Designing a minibinder against an Imm33 domain protein

The target is an immunity protein Imm33 domain-containing protein from Ornithinimicrobium.

Target sequence: MELDAARVARIYGSPLHLPDPSEMLGLAQDAREEAWPLNGLRHRPEGGACGWFVWAGEELSADPDFFRPVHVGHLATRCPSVLPYLGLAPGWRFLIAPGYEDVWCDPSLLSPVVRRW

Starting binder sequence: MSVSSSGFRGFFGDRIIFNIFQDEARYLQRLAERLEDSGKFREAAKRLKELFEQYDFLKEEFEEDDDEEDLAEILEKMIDVVIKISRILYSILR

Backbone model:
């Protein structure tokens, strides 16, 4: 668990930033282990949220309820394959499926286009 | 589309969704660059170029405007363009 996250962070060159299991993340309503590919991106942690947003499939939705708050600790039952990637620092993304893995840094994740408007 | 406070203490608002679409636009650019050599990409290349140019134009408008209603309209148009790009690129991957 923690060892898997440390390994992923080391392999891709990310600092290790493990979220607390009590922190919240945004989880798409359809996201679950078999709904490949699983996507994640990490914004700056803020207000009890660890910064992660996780969704499934090819489509991102503009529905205001697309992402729902979920405790990090509950993700183990919904999408266990995602857990090793959650230690990647803010500014990192992943896209994973059986036999496929893409992990990269996008520093612009830390500089939101829409701030307060 | 208006900004509204969430009944769930505002963890995730409309602004988060808009920002994630802008983050996705950057990923889709990266994906397009990786797919440039595919034959299916050549068939879609003109349409993709037009869509990425449209996205860039909208982004410039967003950066120059300071009226909240105009900004919301521009962001909605940017989202529509990102969705169109996404559909084309994912169809190439299949």
């Amino acid at each position: 668990m923690e060892l898997d996250a440390a390994r992923v962070a080391r392999i891709y060159g990310s600092p290790l930033h493990l979220p607390d299991p009590s922190e919240m993340l945004g989880l798409a309503q359809d996201a679950r282990e078999e709904a490949w590919p699983l996507n994640g991106l990490r914004h700056r942690p803020e207000g009890g949220a660890c910064g992660w947003f996780v969704w499934a499939g090819e489509e991102l939705s503009a529905d205001p309820d697309f992402f729902r708050p979920v405790h990090v600790g509950h993700l183990a039952t919904r999408c266990p394959s995602v857990l090793p990637y959650l230690g990647l620092a803010p500014g990192w993304r992943f896209l994973i499926a059986p036999g496929y893995e893409d992990v990269w840094c996008d520093p612009s994740l830390l500089s939101p286009v829409v701030r307060r408007w | 589309m208006s900004v509204s406070s969430s009944g769930f203490r505002g963890f995730f608002g409309d602004r988060i969704i808009f920002n994630i679409f802008q983050d996705e636009a950057r990923y889709l650019q990266r994906l397009a660059e990786r797919l440039e050599d595919s034959g299916k990409f050549r068939e879609a290349a003109k349409r993709l170029k037009e869509l990425f140019e449209q996205y860039d134009f909208l982004k410039e408008e967003f950066e120059e405007d300071d009226d909240e209603e105009d900004l919301a309209e521009i962001l909605e148009k940017m989202i529509d363009v990102v969705i169109k790009i996404s559909r084309i690129l994912y169809s190439i991957l299949r």

All structures, and all judgments of whether a change helps, harms or preserves binding, are computed rather than measured.

1. With F12Y, in a binder loop, predicted binding stays about level with the starting design. F12 rests against the target's L25, G26, F53, R68 and P69. Tyrosine keeps most of this seat, trades L25 for F67 and hydrogen-bonds to the G26 backbone. The site seems to accept either ring, and F12 stays.

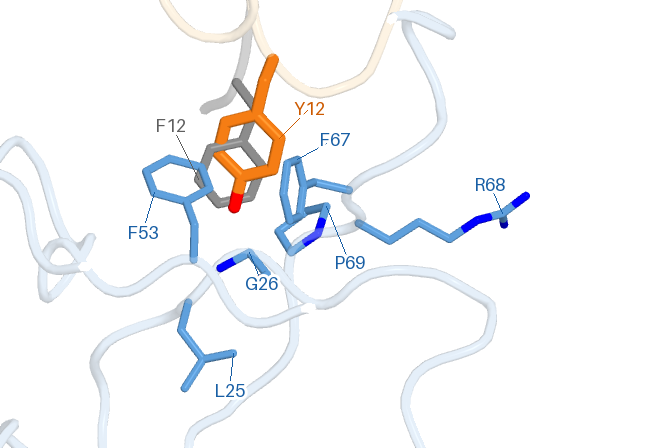
F12Y beside target G26, F53, R68 and P69, with the old side chain gray, the new one orange and target residues blue. In every panel, a dashed line is a polar contact in that particular model; only those that persist from model to model count as bonds in the text.

2. The next changes are D23L and R34K, in the binder's first helix, and predicted binding worsens sharply. Leucine still touches target L109 but cannot make the aspartate's hydrogen bond to H43. Lysine keeps the salt bridge to target D102 but loses the hydrogen bond to Y100. Either loss could matter, and neither change is kept.

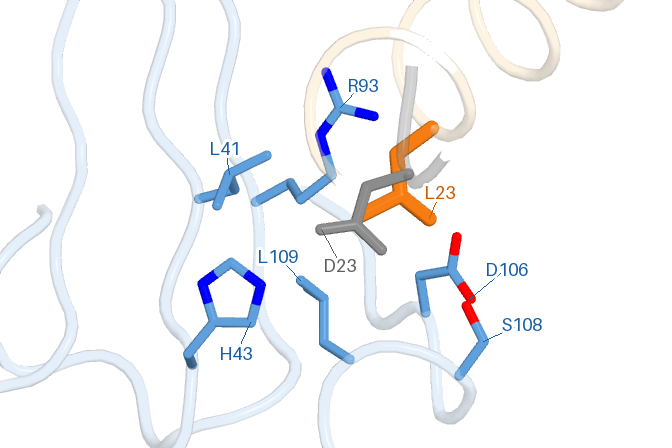
D23L among target H43, R93, D106 and L109.

3. The model suggests that the loop change F11L lowers affinity. F11 only grazes target G47 and A49, and leucine finds no lasting contact, so the contacts offer little explanation. F11 stays.

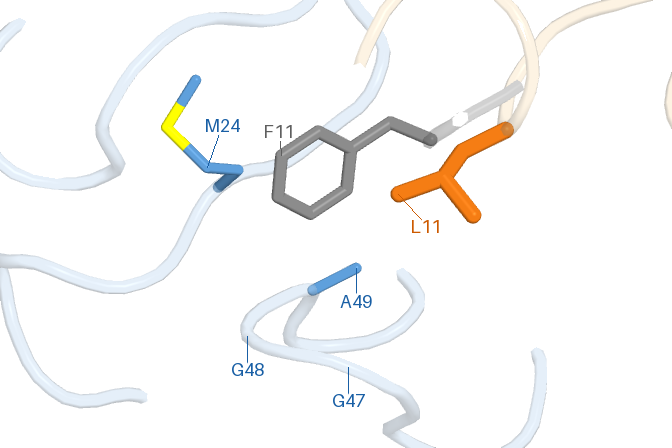
F11L near target G47, G48 and A49.

4. F11S with D14W is expected to weaken binding greatly. F11 and the first helix's D14, which brushes target P64, were both marginal to the interface, yet the variant has no reliable bound position. The fault cannot be placed, and both changes are dropped.

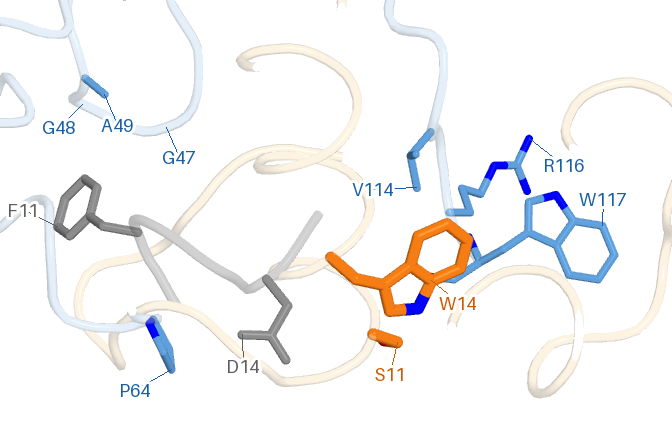
F11S and D14W laid onto the earlier design's pose, with target G47, A49, P64 and W117.

5. With D14E and Y90M, the binder is predicted to hold the target far more loosely. Y90, in the third helix, had rested against target E58, but the model cannot place this variant with confidence. Losing the ring may matter, although this pair and the last both remove D14. The starting sequence remains the working design.

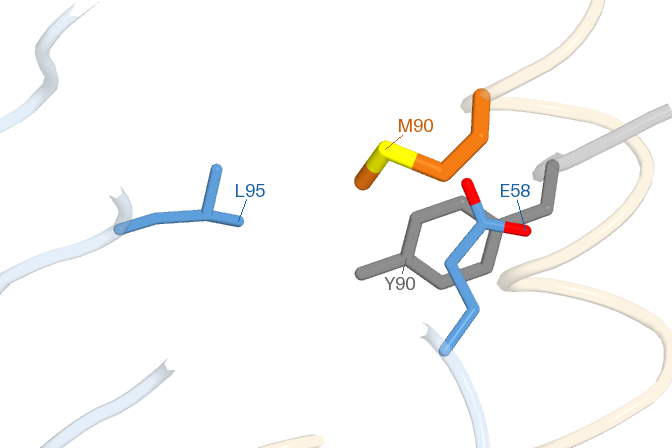
Y90M near target E58 and L95.

6. Next comes F21W, in the first helix, and predicted binding worsens. Phenylalanine lies along target L60, S61 and A62. Tryptophan touches only the first two, while binder I17 loses target A62 and F67. The larger ring may keep the helix from settling against this loop, and it is not kept.

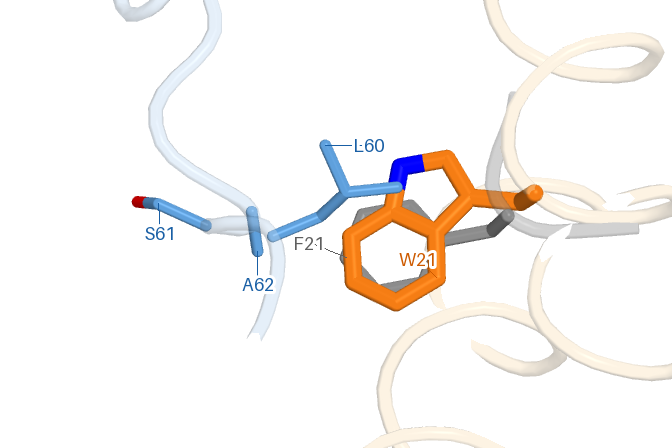
F21W against target L60, S61 and A62.

7. The model suggests that R15D with F21V, both in the first helix, raises affinity. R15 lay against target V114 and W117; aspartate keeps V114, touches R115 and hydrogen-bonds to its backbone. An acid plausibly suits this arginine-rich tail better than another arginine does. Valine gives up the contacts of F21, so a ring there is dispensable in this pair. Neither change can be credited alone, and both enter the working design.

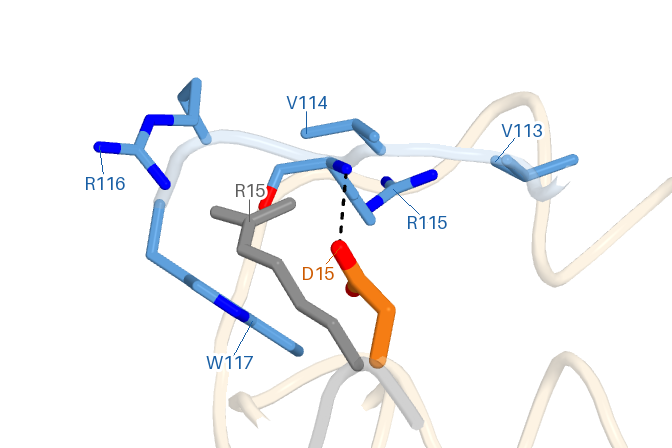
R15D beside the target's tail, V113 to W117.

8. R26D with R30E, further along that helix, is expected to weaken binding greatly. R26 formed a salt bridge with target D106 and touched S108, whereas aspartate makes no lasting contact. Position 30 has no stable partner before or after. Binder D23 also loses its hydrogen bond to target H43 and sits close to D106. Adding acids near an acidic patch probably causes repulsion, and both arginines stay.

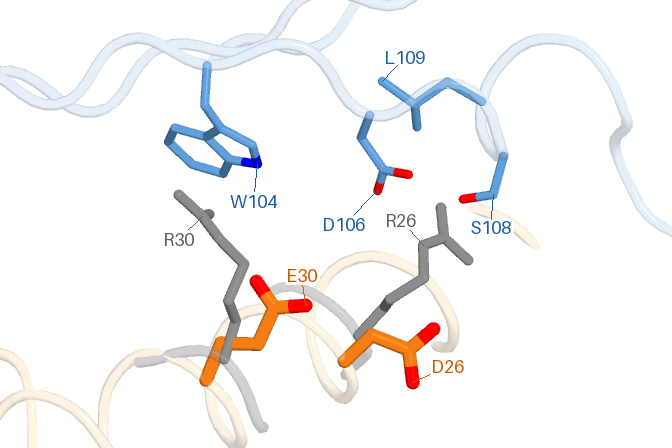
R26D and R30E near target W104, D106, S108 and L109.

9. With F18M and I20Y, also in the first helix, predicted binding is far weaker. F18 touched target V113, and I20 nestled among L41, F53, W55 and F67. No dependable pose emerges for the variant. Tyrosine may be too large and polar for that hydrophobic pocket, though its effect is not isolated. Both changes are dropped.

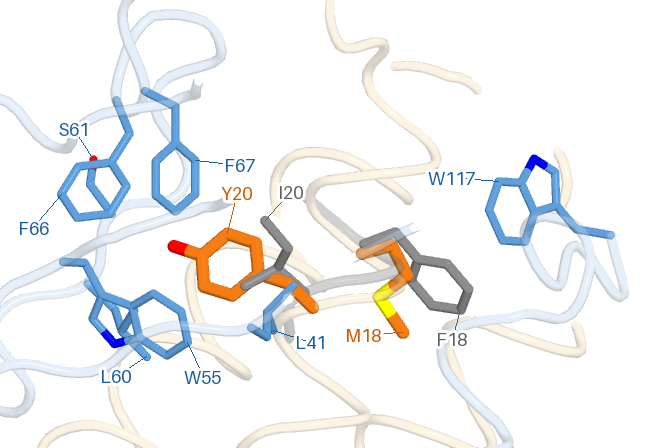
I20Y and F18M with target L41, W55, F67 and W117.

10. The changes here are D23S and I83Q, and predicted binding improves. The binder shifts on the target. Serine gives up the aspartate's contacts with target L41 and H43, keeps L109, and hydrogen-bonds through its side chain to R93 and D106. A small neutral hydroxyl plausibly fits between these opposite charges better than an acid or leucine. In the third helix, I83 hardly reached the target, whereas glutamine hydrogen-bonds to the L60 backbone. Both changes are carried forward, with the credit undivided.

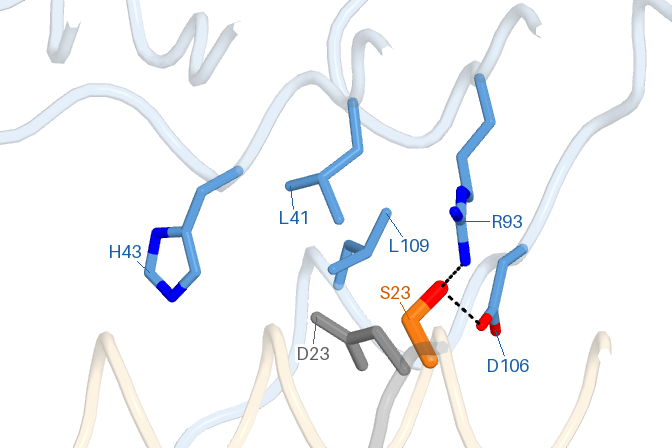
D23S among target H43, R93, D106 and L109.

11. The model suggests that F11Y with N19L leaves affinity about where it was. In the working design F11 touches target P69, and tyrosine extends this to D65 and R68. In the first helix, leucine loses the hydrogen bonds from N19 to target H43 and the S111 backbone. A gain may offset a loss, or both may be minor. Neither change is adopted.

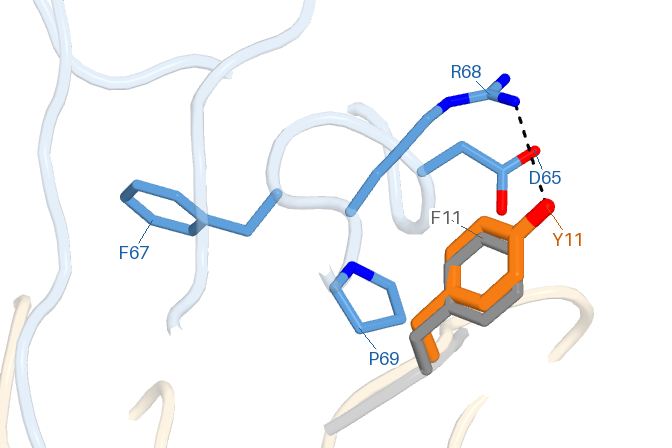
F11Y beside target D65, R68 and P69.

12. F12L with F18H is expected to weaken binding. F12 lay against target G26, F53, F67, R68 and P69, and F18 against V113. Neither replacement holds a steady contact, and the binder shifts. Since tyrosine was tolerated at 12, that site may need a broad ring, although F18H could contribute. Both phenylalanines stay.

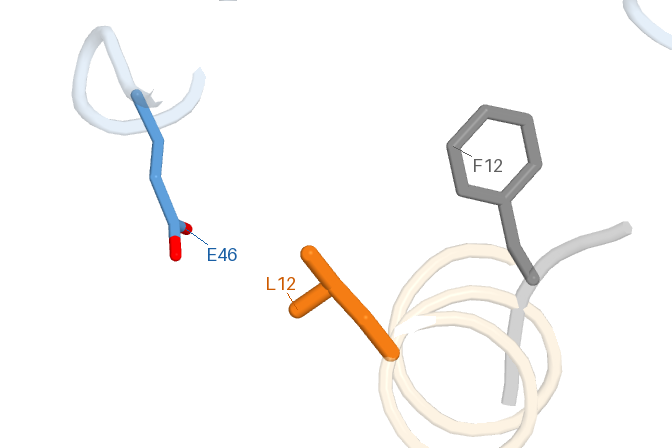
F12L, with the old binder laid onto the new pose and target E46 drawn.

13. With D15F and I16Y, in the first helix, the binder is predicted to grip far less tightly. Phenylalanine touches target V113 and R115 but cannot make the aspartate's salt bridge to R115. Tyrosine keeps target H43 and hydrogen-bonds to E46, but loses the isoleucine's contact with F53. Two bulky rings may crowd this end of the helix, and the pair is set aside.

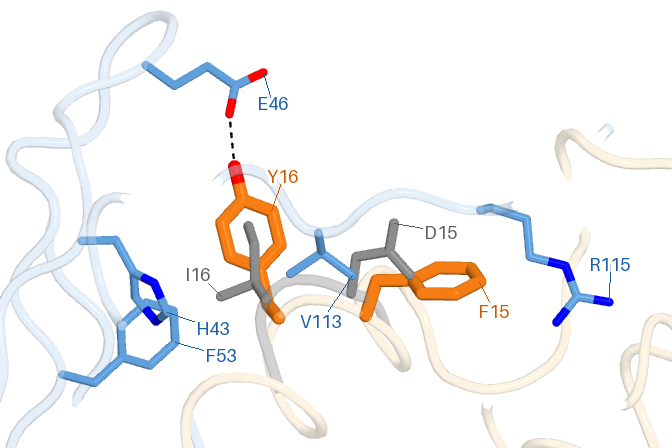
I16Y and D15F with target H43, E46, F53, V113 and R115.

14. The loop change R9F comes next, and predicted binding improves. Arginine only skimmed target P64, while phenylalanine settles against it, taking over from binder F8. Aromatic rings pair well with proline, which may explain the gain. It comes even though binder D15 loses its salt bridge to target R115 and approaches the like-charged E46. F9 joins the working design.

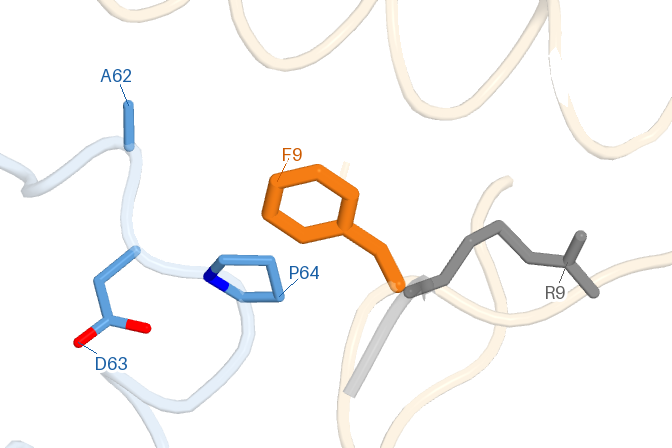
R9F beside target A62, D63 and P64.

15. The model suggests that E64A with Q83N leaves affinity essentially unchanged. In the second helix, alanine loses most of the glutamate's contact with target R116. Asparagine keeps the hydrogen bond to the target's L60 backbone and also touches E59, so either amide seems able to serve. The working design stands.

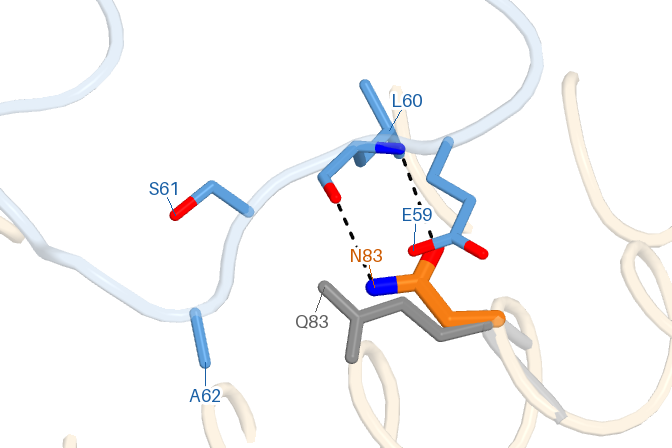
Q83N beside target E59, L60, S61 and A62.

16. I16T with E63L is expected to weaken binding. Threonine keeps target H43 and F53 and adds a hydrogen bond to E46, but is less hydrophobic than isoleucine. In the second helix, leucine preserves the backbone hydrogen bond with target R116 but forfeits the glutamate's salt bridge to it. Either difference could be responsible, and neither change is kept.

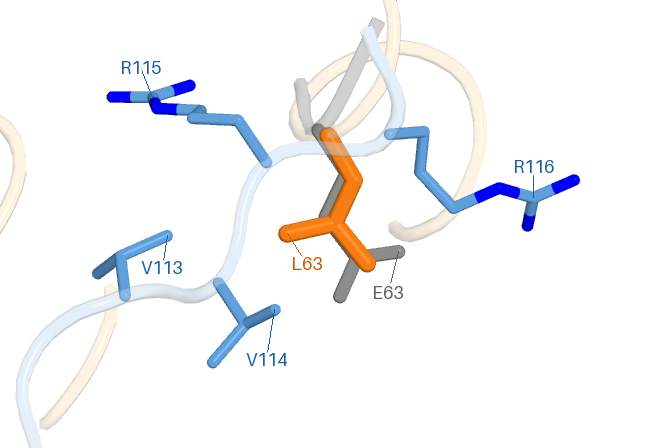
E63L beside target V113, V114, R115 and R116.

The best design is the one reached at step 14, carrying R9F, R15D, F21V, D23S and I83Q. It is predicted to bind far better than the start, with a confidently modelled interface.

Final binder sequence: MSVSSSGFFGFFGDDIIFNIVQSEARYLQRLAERLEDSGKFREAAKRLKELFEQYDFLKEEFEEDDDEEDLAEILEKMIDVVQKISRILYSILR

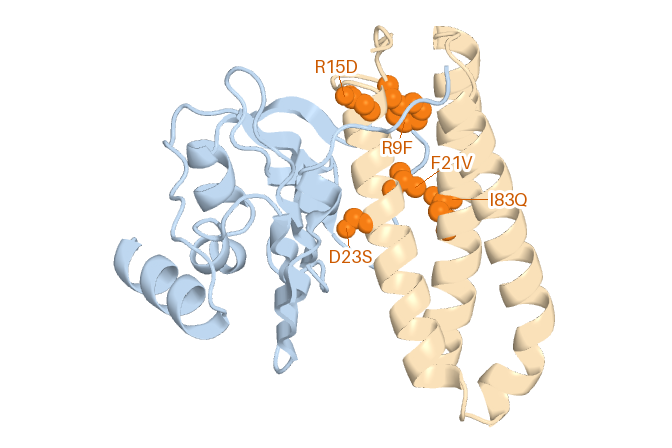
The final complex, with the target pale blue, the binder pale orange and side chains that differ from the start as orange spheres.

The predictions favor a hydrophobic center, with binder I16 and I20 against target F53 and its neighbors, and aromatic rings at binder positions 9, 11 and 12 against the target loop from P64 to P69. Around this center they favor matched polar groups: serine at 23 between target R93 and D106, arginine at 26 for D106, glutamate at 63 for R116, and an amide at 83 for the L60 backbone. Binder E24, R87 and R94 also form salt bridges, with target R93, E59 and E58, but were never varied. Aspartate at 15 and valine at 21 are favored as a pair.

The predictions argue against leucine at binder position 11 and tryptophan at 21. Less certainly, because the changes came in pairs, they discourage leucine at 12 or 23, tyrosine at 16 or 20, replacing D14 or Y90, and acids facing target D106.